# Fitting a nanobody to a sheet of dihydrodipicolinate reductase

The surface this nanobody covers is a patch of β-strands and neighbouring loops on a dihydrodipicolinate reductase from Pseudomonadota. Branched hydrophobic side chains lie among glycines and an alanine, with threonines, a glutamine and acidic residues supplying polar groups. The structures and the changes in binding described here are all predicted, not measured.

Target sequence (possibly one domain of the protein): MKLKLGNTGRALAAALALSAAAGGALAQNFITSKAEVEQLLSGATFIGVYLRTESAYTLKFGSDGMLTDTTGAKARWWVDEQARYCREWLDGKLKGNTACMNVEFEDGQVALYSEGKKVVEGIVTGN

Starting nanobody: QLQLVESGGGLVQAGGSMRLSCAASGSSSFYFMGWHRQAPGKQRELVAAIIDSIIYYDDSVKGRFTISRDNTKNTVYLQMNSLKVEDTAVYYCARWVYRGGSSKMYWGQGTQVTVSS

In silico complex, binder last:
């Protein structure tokens, strides 16, 4: 398994530059390309922390649009037309819960924002 | 003002072993301790990490590399066995530090590992 950010000049690097210039609520640097978010996440493992609870977790993103969390719970995931990562839990305690989050990527870190507030931070790898 | 210092890199023959060390000063609160590597002309990739109770290894190193830590020395290690030429890279340690509602990734300076055939 390896990071698929190789020698292609990585659209993520370009997106990060654009996101930095775009700054939202004064400091937000969201990826604005649906394809770039898809490339970042598809086939990858996210290793992160919920900031509210300070709890670590992992998500494995299948290229088939399915993801699995640390507990084995499954969700559908997709990227919407606003370049947000979206998921709907299919089992577990949050079954049916759907959310879409903006994606910020900088210096090897990913941050997820819900309604303008950063809720998760982590690293994407293994795609 | 966390500082990370890698050591232990160098030249080794294929099939050999090497242990990298990463000592930290300053911060004591972090979610993530890991090793990344960057081969010539490639993007930096995560090799191994400790996140809370979770240990991650990239598929290319599973069974050959072992990440561990010594909290009394604030040091994380990467034991690399059965080294291959494709393991040649600059190895960076990283820590993701949480502090007062914000977090930041800190990187070491890197240590070169060269595996010769």
């Amino acid at each position: 398994m390896k990071l698929k950010l190789g020698n292609t000049g990585r659209a993520l690097a370009a997106a990060l530059a654009l996101s930095a210039a775009a700054g939202g609520a004064l400091a937000q640097n969201f990826i604005t390309s649906k394809a770039e978010v898809e490339q970042l996440l598809s086939g990858a493992t996210f290793i992160g922390v919920y900031l509210r609870t300070e709890s670590a977790y992992t998500l494995k993103f299948g290229s088939d649009g399915m993801l699995t969390d640390t507990t084995g719970a499954k969700a559908r995931w997709w990227v919407d037309e606003q370049a947000r990562y979206c998921r709907e839990w299919l089992d577990g305690k949050l079954k049916g819960n759907t959310a879409c989050m903006n994606v910020e990527f900088e210096d090897g870190q990913v941050a997820l924002y819900s309604e303008g507030k950063k809720v998760v931070e982590g690293i994407v790898t293994g795609n | 003002q966390l500082q990370l210092v890698e050591s232990g890199g160098g030249l080794v023959q294929a099939g050999g072993s090497m242990r990298l060390s990463c000592a930290a000063s300053g911060s004591s609160s972090f979610y993530f301790m890991g090793w990344h590597r960057q081969a010539p002309g490639k993007q930096r990739e995560l090799v191994a990490a400790i996140i809370d109770s979770i240990i991650y290894y990239d598929d290319s190193v599973k069974g050959r590399f072992t990440i561990s830590r010594d909290n009394t020395k604030n040091t994380v290690y990467l034991q690399m066995n059965s080294l291959k030429v494709e393991d040649t890279a600059v190895y960076y340690c990283a820590r993701w530090v949480y502090r007062g509602g914000s977090s930041k990734m800190y990187w070491g300076q890197g240590t070169q590992v060269t595996v010769s055939s």

Numbering runs sequentially along each chain, not by an antibody scheme. Target residues are always labelled as such, and all others belong to the binder. Each design is built from the running best and compared with it.

## Design 1: W96L

W96, in CDR3, spreads its indole ring across target G48, V49, E121 and G122. Swapping it for leucine may render the binder less potent than the running best, so the starting sequence stays. The variant has no reliably modelled pose. One inference is that leucine, in these surroundings, leaves too much of the sheet uncovered.

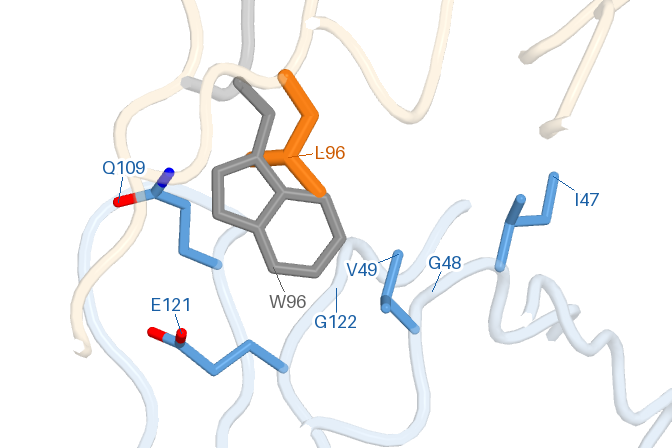
W96L near target G48, V49, E121 and G122, with the old side chain gray, the new one orange and target residues blue. Throughout, dashed lines are the polar contacts of just the one model drawn; the discussion ignores those that don't recur across predictions.

## Design 2: F32I, W96L and K104R

The same leucine now comes with swaps at F32, which rests on target I123 from CDR1, and K104, which grazes target Q109 from CDR3. Together they are predicted to roughly preserve affinity, and are not kept.

In a shifted pose, I32 meets target G48, L96 meets target Q109 and G122, and R104 finds no lasting partner. The companions apparently offset the cost of W96L, perhaps because I32 covers ground that tryptophan vacates.

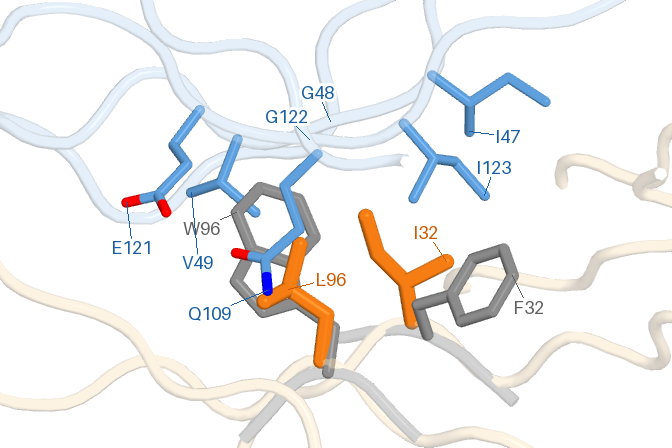
W96L and F32I beside target G48, Q109, G122 and I123.

## Design 3: I54L

I54, in CDR2, lies against target T58 and T70. The prediction for leucine: essentially no change in binding, so isoleucine stays. L54 keeps target T70 and trades target T58 for target A56 and Y57, while W96 loses target G48. The site seems to accept either isomer.

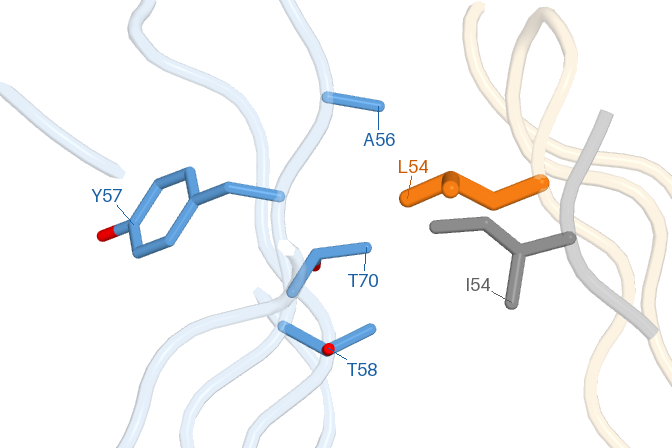
I54L with target A56, Y57, T58 and T70.

## Design 4: Y31P, I51N and I54V

Y31 in CDR1 touches target V49 and E54. In CDR2, I51 covers target I47 and A56, and I54 meets target T58 and T70. The triple swap leads to a predicted affinity loss and is dropped.

No dependable pose emerges. Proline may distort CDR1, and asparagine brings a polar amide to a nonpolar patch, but no swap can be blamed individually.

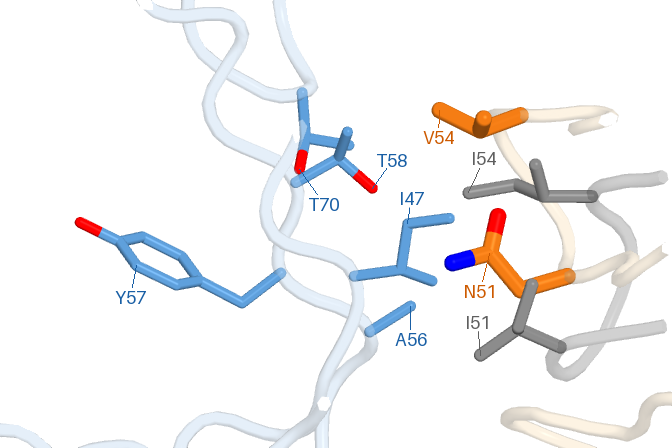
I51N and I54V near target I47, A56, T58 and T70.

## Design 5: Y56P, Y98N and K104R

Y56 in CDR2 sits on target I47 and T125, Y98 in CDR3 sits on target L51 and E54, and K104 brushes target Q109. The mutant is expected to bind less avidly than the running best and is set aside. Its placement is uncertain. Losing both rings could cost buried surface, and proline also removes a backbone hydrogen-bond donor.

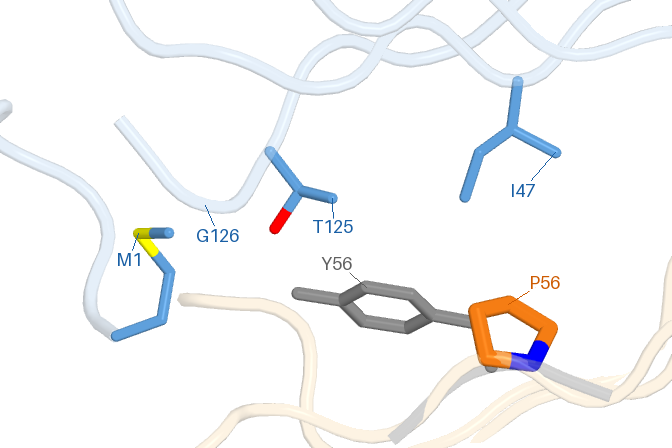
Y56P laid onto the earlier design's pose, near target I47 and T125.

## Design 6: Y31A, Y98D and S102G

Y31 and Y98 both lean on target E54, and reach target V49 and L51 respectively. S102 in CDR3 skims target E121. These swaps may leave the binder less potent, by prediction, and are not carried forward. With no trustworthy pose, the cause is a guess: hydrophobic cover disappears, and aspartate could repel target E54.

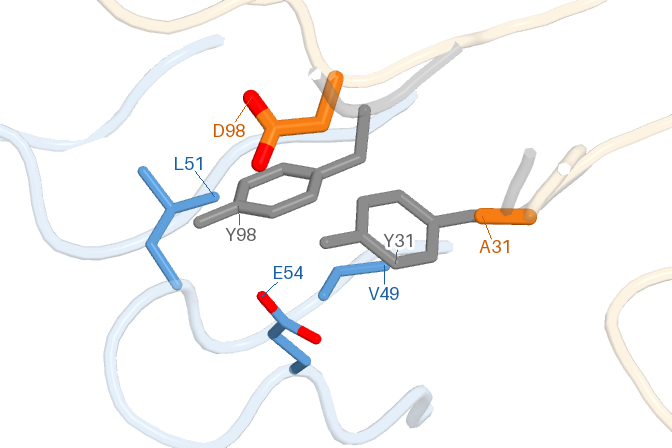
Y98D and Y31A laid onto the earlier design's pose, with target V49, L51 and E54.

## Design 7: S103K

S103, in CDR3, hydrogen-bonds to target E121. Lysine here is predicted to reduce affinity, so serine remains. Although lysine could in principle pair with a glutamate, the variant cannot be placed with confidence. The long side chain may lack room, or be repelled by nearby target K118.

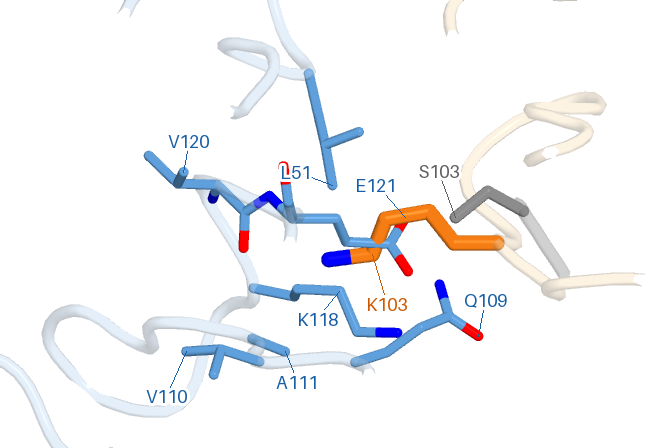
S103K laid onto the earlier design's pose, near target Q109, K118 and E121.

## Design 8: Y98F

Y98 lies against target L51 and E54, and phenylalanine removes only its hydroxyl. The computed verdict: a better binder, and the new running best.

The pose shifts, leaving F98 only lightly touching those residues and drawing W96 off target G48 and V49. These contacts do not explain the gain, though a ring without a hydroxyl may be cheaper to take out of water.

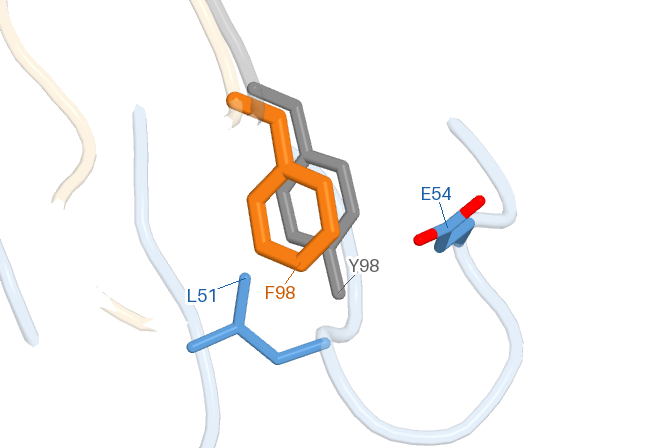
Y98F beside target L51 and E54.

## Design 9: W96S

W96 now spans target Q109, E121, G122 and I123. Serine brings a predicted loss of affinity and is rejected. S96 scarcely reaches target Q109, the binder moves, and I54 loses target Y57. A small polar residue probably cannot supply the nonpolar cover this strand favors.

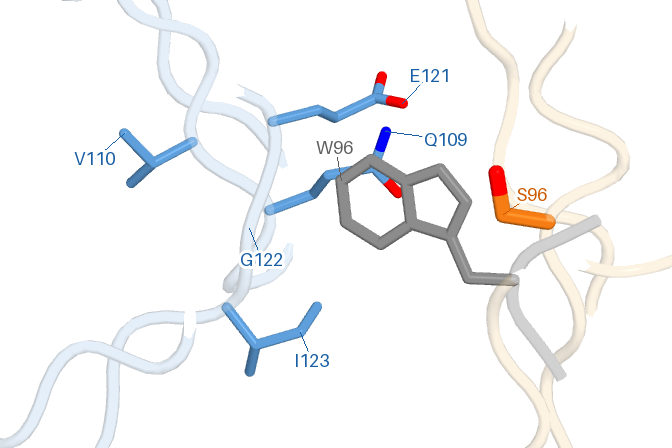
W96S with target Q109, E121, G122 and I123.

## Design 10: F30K

F30, in CDR1, has no consistent contact with the target. The lysine mutant is expected to bind about as well as the running best, and is not adopted. K30 hydrogen-bonds to the backbone of target E54, while Y31 lets go of target V49. The gain and loss may cancel.

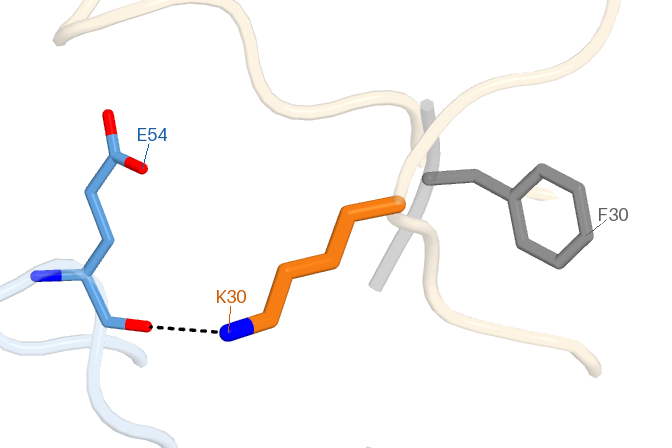
F30K near target E54, with the old binder laid onto the new pose.

## Design 11: D52F

D52, in CDR2, makes only glancing contact with target A56. Modelling suggests that phenylalanine renders the binder less potent, so aspartate stays. There is no reliable pose to show why. The ring may not fit, or aspartate may help shape the CDR2 turn.

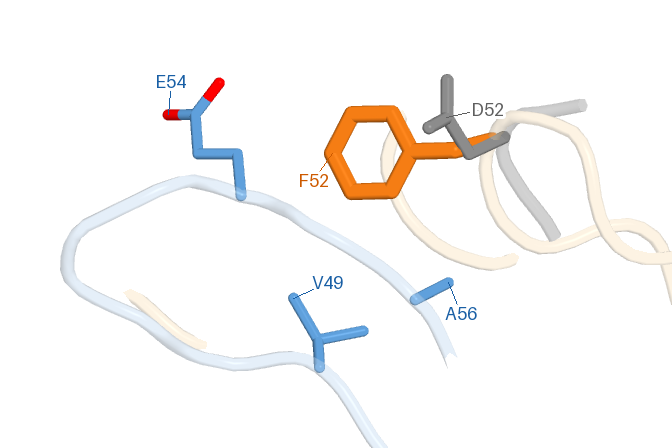
D52F near target V49, E54 and A56.

## Design 12: F30K, F32I and W96L

Familiar swaps now meet on the Y98F background, where F30 has no steady partner, F32 touches target I123, and W96 covers target Q109 and E121 through I123. The combination is predicted to enhance affinity and becomes the running best.

The pose shifts. K30 lies along target E54 and bonds to its backbone, I32 bridges target I47 and I123, and L96 sits on target Q109 and G122. Framework L46 gains target I123 and S103 bonds to target Q109, although Y31 loses target V49. Neither F30K nor W96L helps when tried alone, so the benefit probably depends on context, with smaller side chains at 32 and 96 letting the binder reseat.

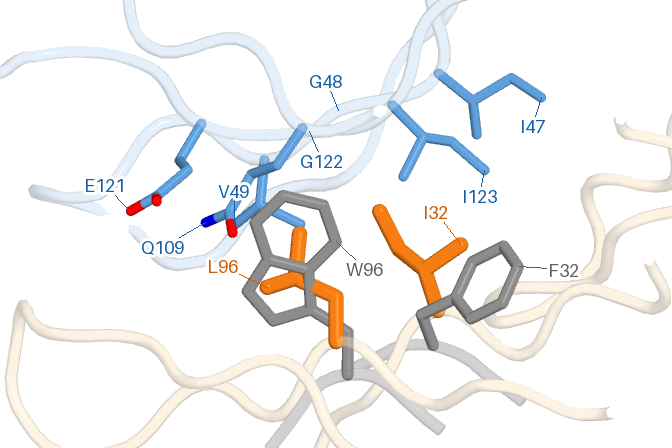
W96L and F32I among target I47, Q109, G122 and I123.

## Design 13: K30H, A49I and I51W

K30 holds target E54, while in CDR2, A49 just reaches target I47 and I123 and I51 rests on target A56. The prediction: a far worse binder, which is discarded. No convincing pose remains. Enlarging two residues that face the sheet could prop the interface open, and histidine may lose lysine's hydrogen bond, but these effects cannot be separated.

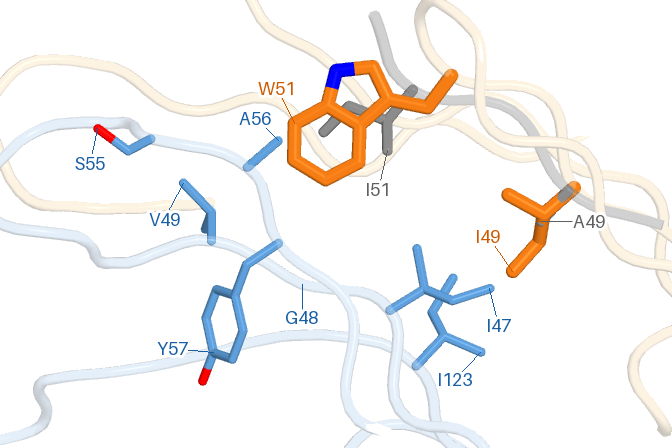
I51W and A49I near target I47, V49, A56 and I123.

## Design 14: I51V and S103G

I51 touches target A56, and S103 hydrogen-bonds to target Q109 and E121. Trimming both yields a predicted affinity gain, and the pair is carried forward.

V51 still reaches target A56, and G103 bonds to target E121 through its backbone. Meanwhile I32 gains target G48 and V49, and M105 in CDR3 gains target Q109. Less bulk may let neighbours settle closer, though either swap could be responsible.

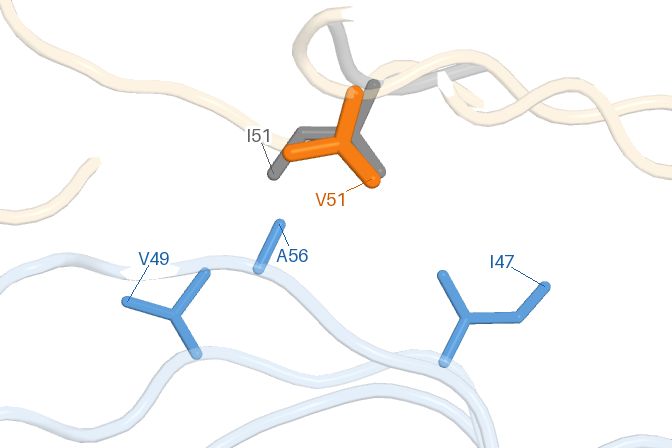
I51V with target I47, V49 and A56.

## Design 15: V51F

V51 sits against target A56. The phenylalanine mutant is expected to bind far less avidly than the running best, so valine stays. F51 adds a contact with target V49, but I32 loses target G48 and M105 loses target Q109. The ring probably acts as a wedge, touching more itself while spoiling the fit elsewhere.

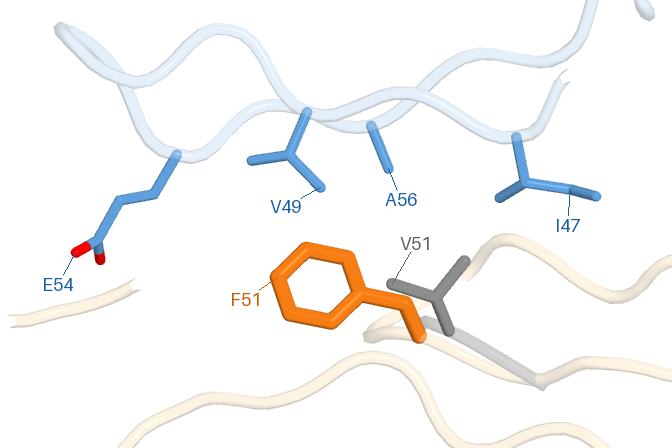
V51F beside target I47, V49, E54 and A56.

## Design 16: M33A

M33, in CDR1, makes no sustained contact with the target. Alanine is modelled as making the binder more potent, and joins the running best. A33 has no steady contact either, so the interface offers no explanation. An indirect effect on the nanobody's own packing or loop shape is possible.

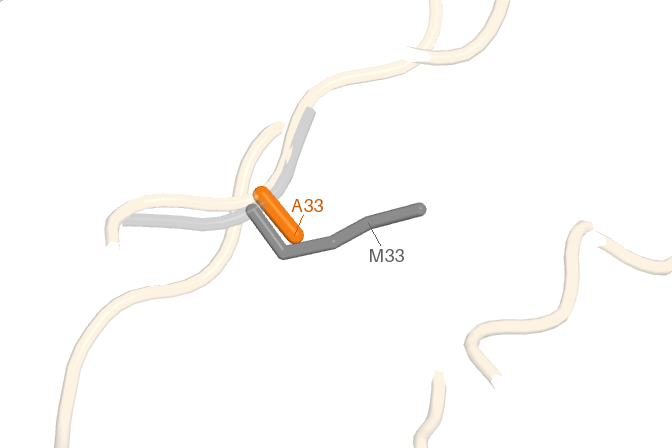
M33A, with no target residue close enough to be drawn.

## Design 17: L96W and F98A

L96 touches target Q109 and G122, and F98 now nestles against target V49, L51 and E121. This pair of swaps is predicted to reduce affinity sharply and is dropped.

W96 regains its broad footprint and hydrogen-bonds to target Q109, but A98 holds no steady contact. I32 loses target G48 and I123, and I54 loses target T58. The missing ring at 98, a poor match between W96 and I32, or both may outweigh the added contacts.

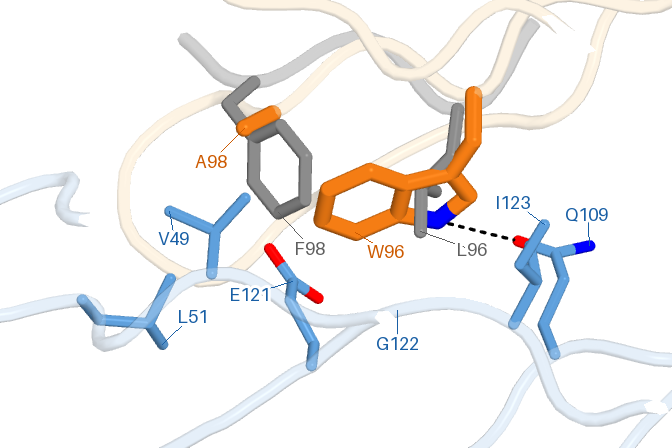
L96W and F98A with target V49, L51, Q109, E121 and I123.

## Design 18: F98H, G103A and M105Y

In CDR3, F98 covers target V49, L51 and E121, the G103 backbone bonds to target Q109 and E121, and M105 leans on target Q109. The computed result: a far worse binder, leaving the running best unchanged.

H98 keeps only target L51. A103 touches target E121 without the hydrogen bonds, while Y105 adds target I123. Reduced ring contact and lost backbone bonds are plausible causes, though neither is isolated.

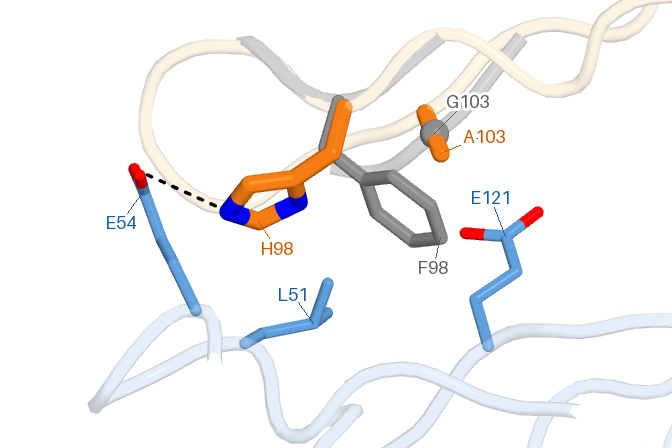
F98H and G103A near target L51, E54 and E121, with the old binder laid onto the new pose.

## The resulting nanobody

Design 16 is the best overall and is predicted to bind far better than the start, with a confidently modelled interface. It carries F30K, F32I, M33A, I51V, W96L, Y98F and S103G.

Final sequence: QLQLVESGGGLVQAGGSMRLSCAASGSSSKYIAGWHRQAPGKQRELVAAIVDSIIYYDDSVKGRFTISRDNTKNTVYLQMNSLKVEDTAVYYCARLVFRGGSGKMYWGQGTQVTVSS

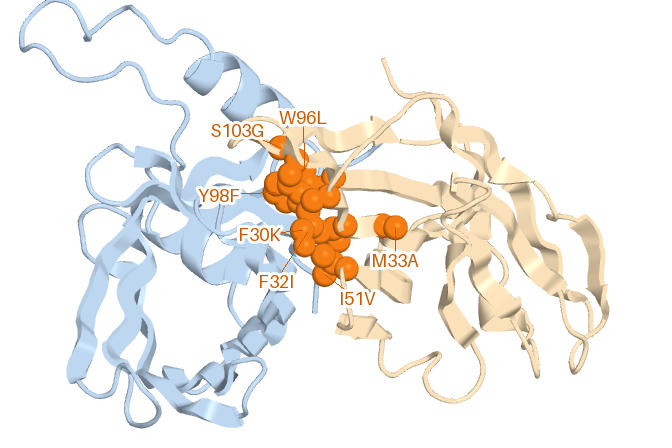
The whole final complex, with the target pale blue, the binder pale orange and side chains that differ from the start as orange spheres.

## What this target wants from a binder

The predictions favor modest aliphatic side chains against the sheet: I32 over target I47, G48, V49 and I123, V51 on target A56, and L96 on target Q109 and G122. Leucine at 96 does well only in combinations that include I32. Around this centre, isoleucine or leucine suits 54, Y56 covers target T45, I47 and T125, and M105 meets target Q109. From the framework, L46 rests on target I123 and T125, and W107 bonds to target D107.

Phenylalanine is favored at 98, against target V49, L51 and E121, and alanine at 33, for reasons the contacts do not reveal. Hydrogen bonds run from K30 to the backbone of target E54, and from the G103 backbone to target Q109 and E121, although both residues enter as parts of combinations.

The predictions disfavor phenylalanine at 51 or 52, serine at 96 and lysine at 103. Combinations that put proline at 31 or 56, or a small or polar residue at 98, also fare poorly. On this surface, they tend to favor a side chain that lets its neighbours seat well over a larger one that adds contacts of its own.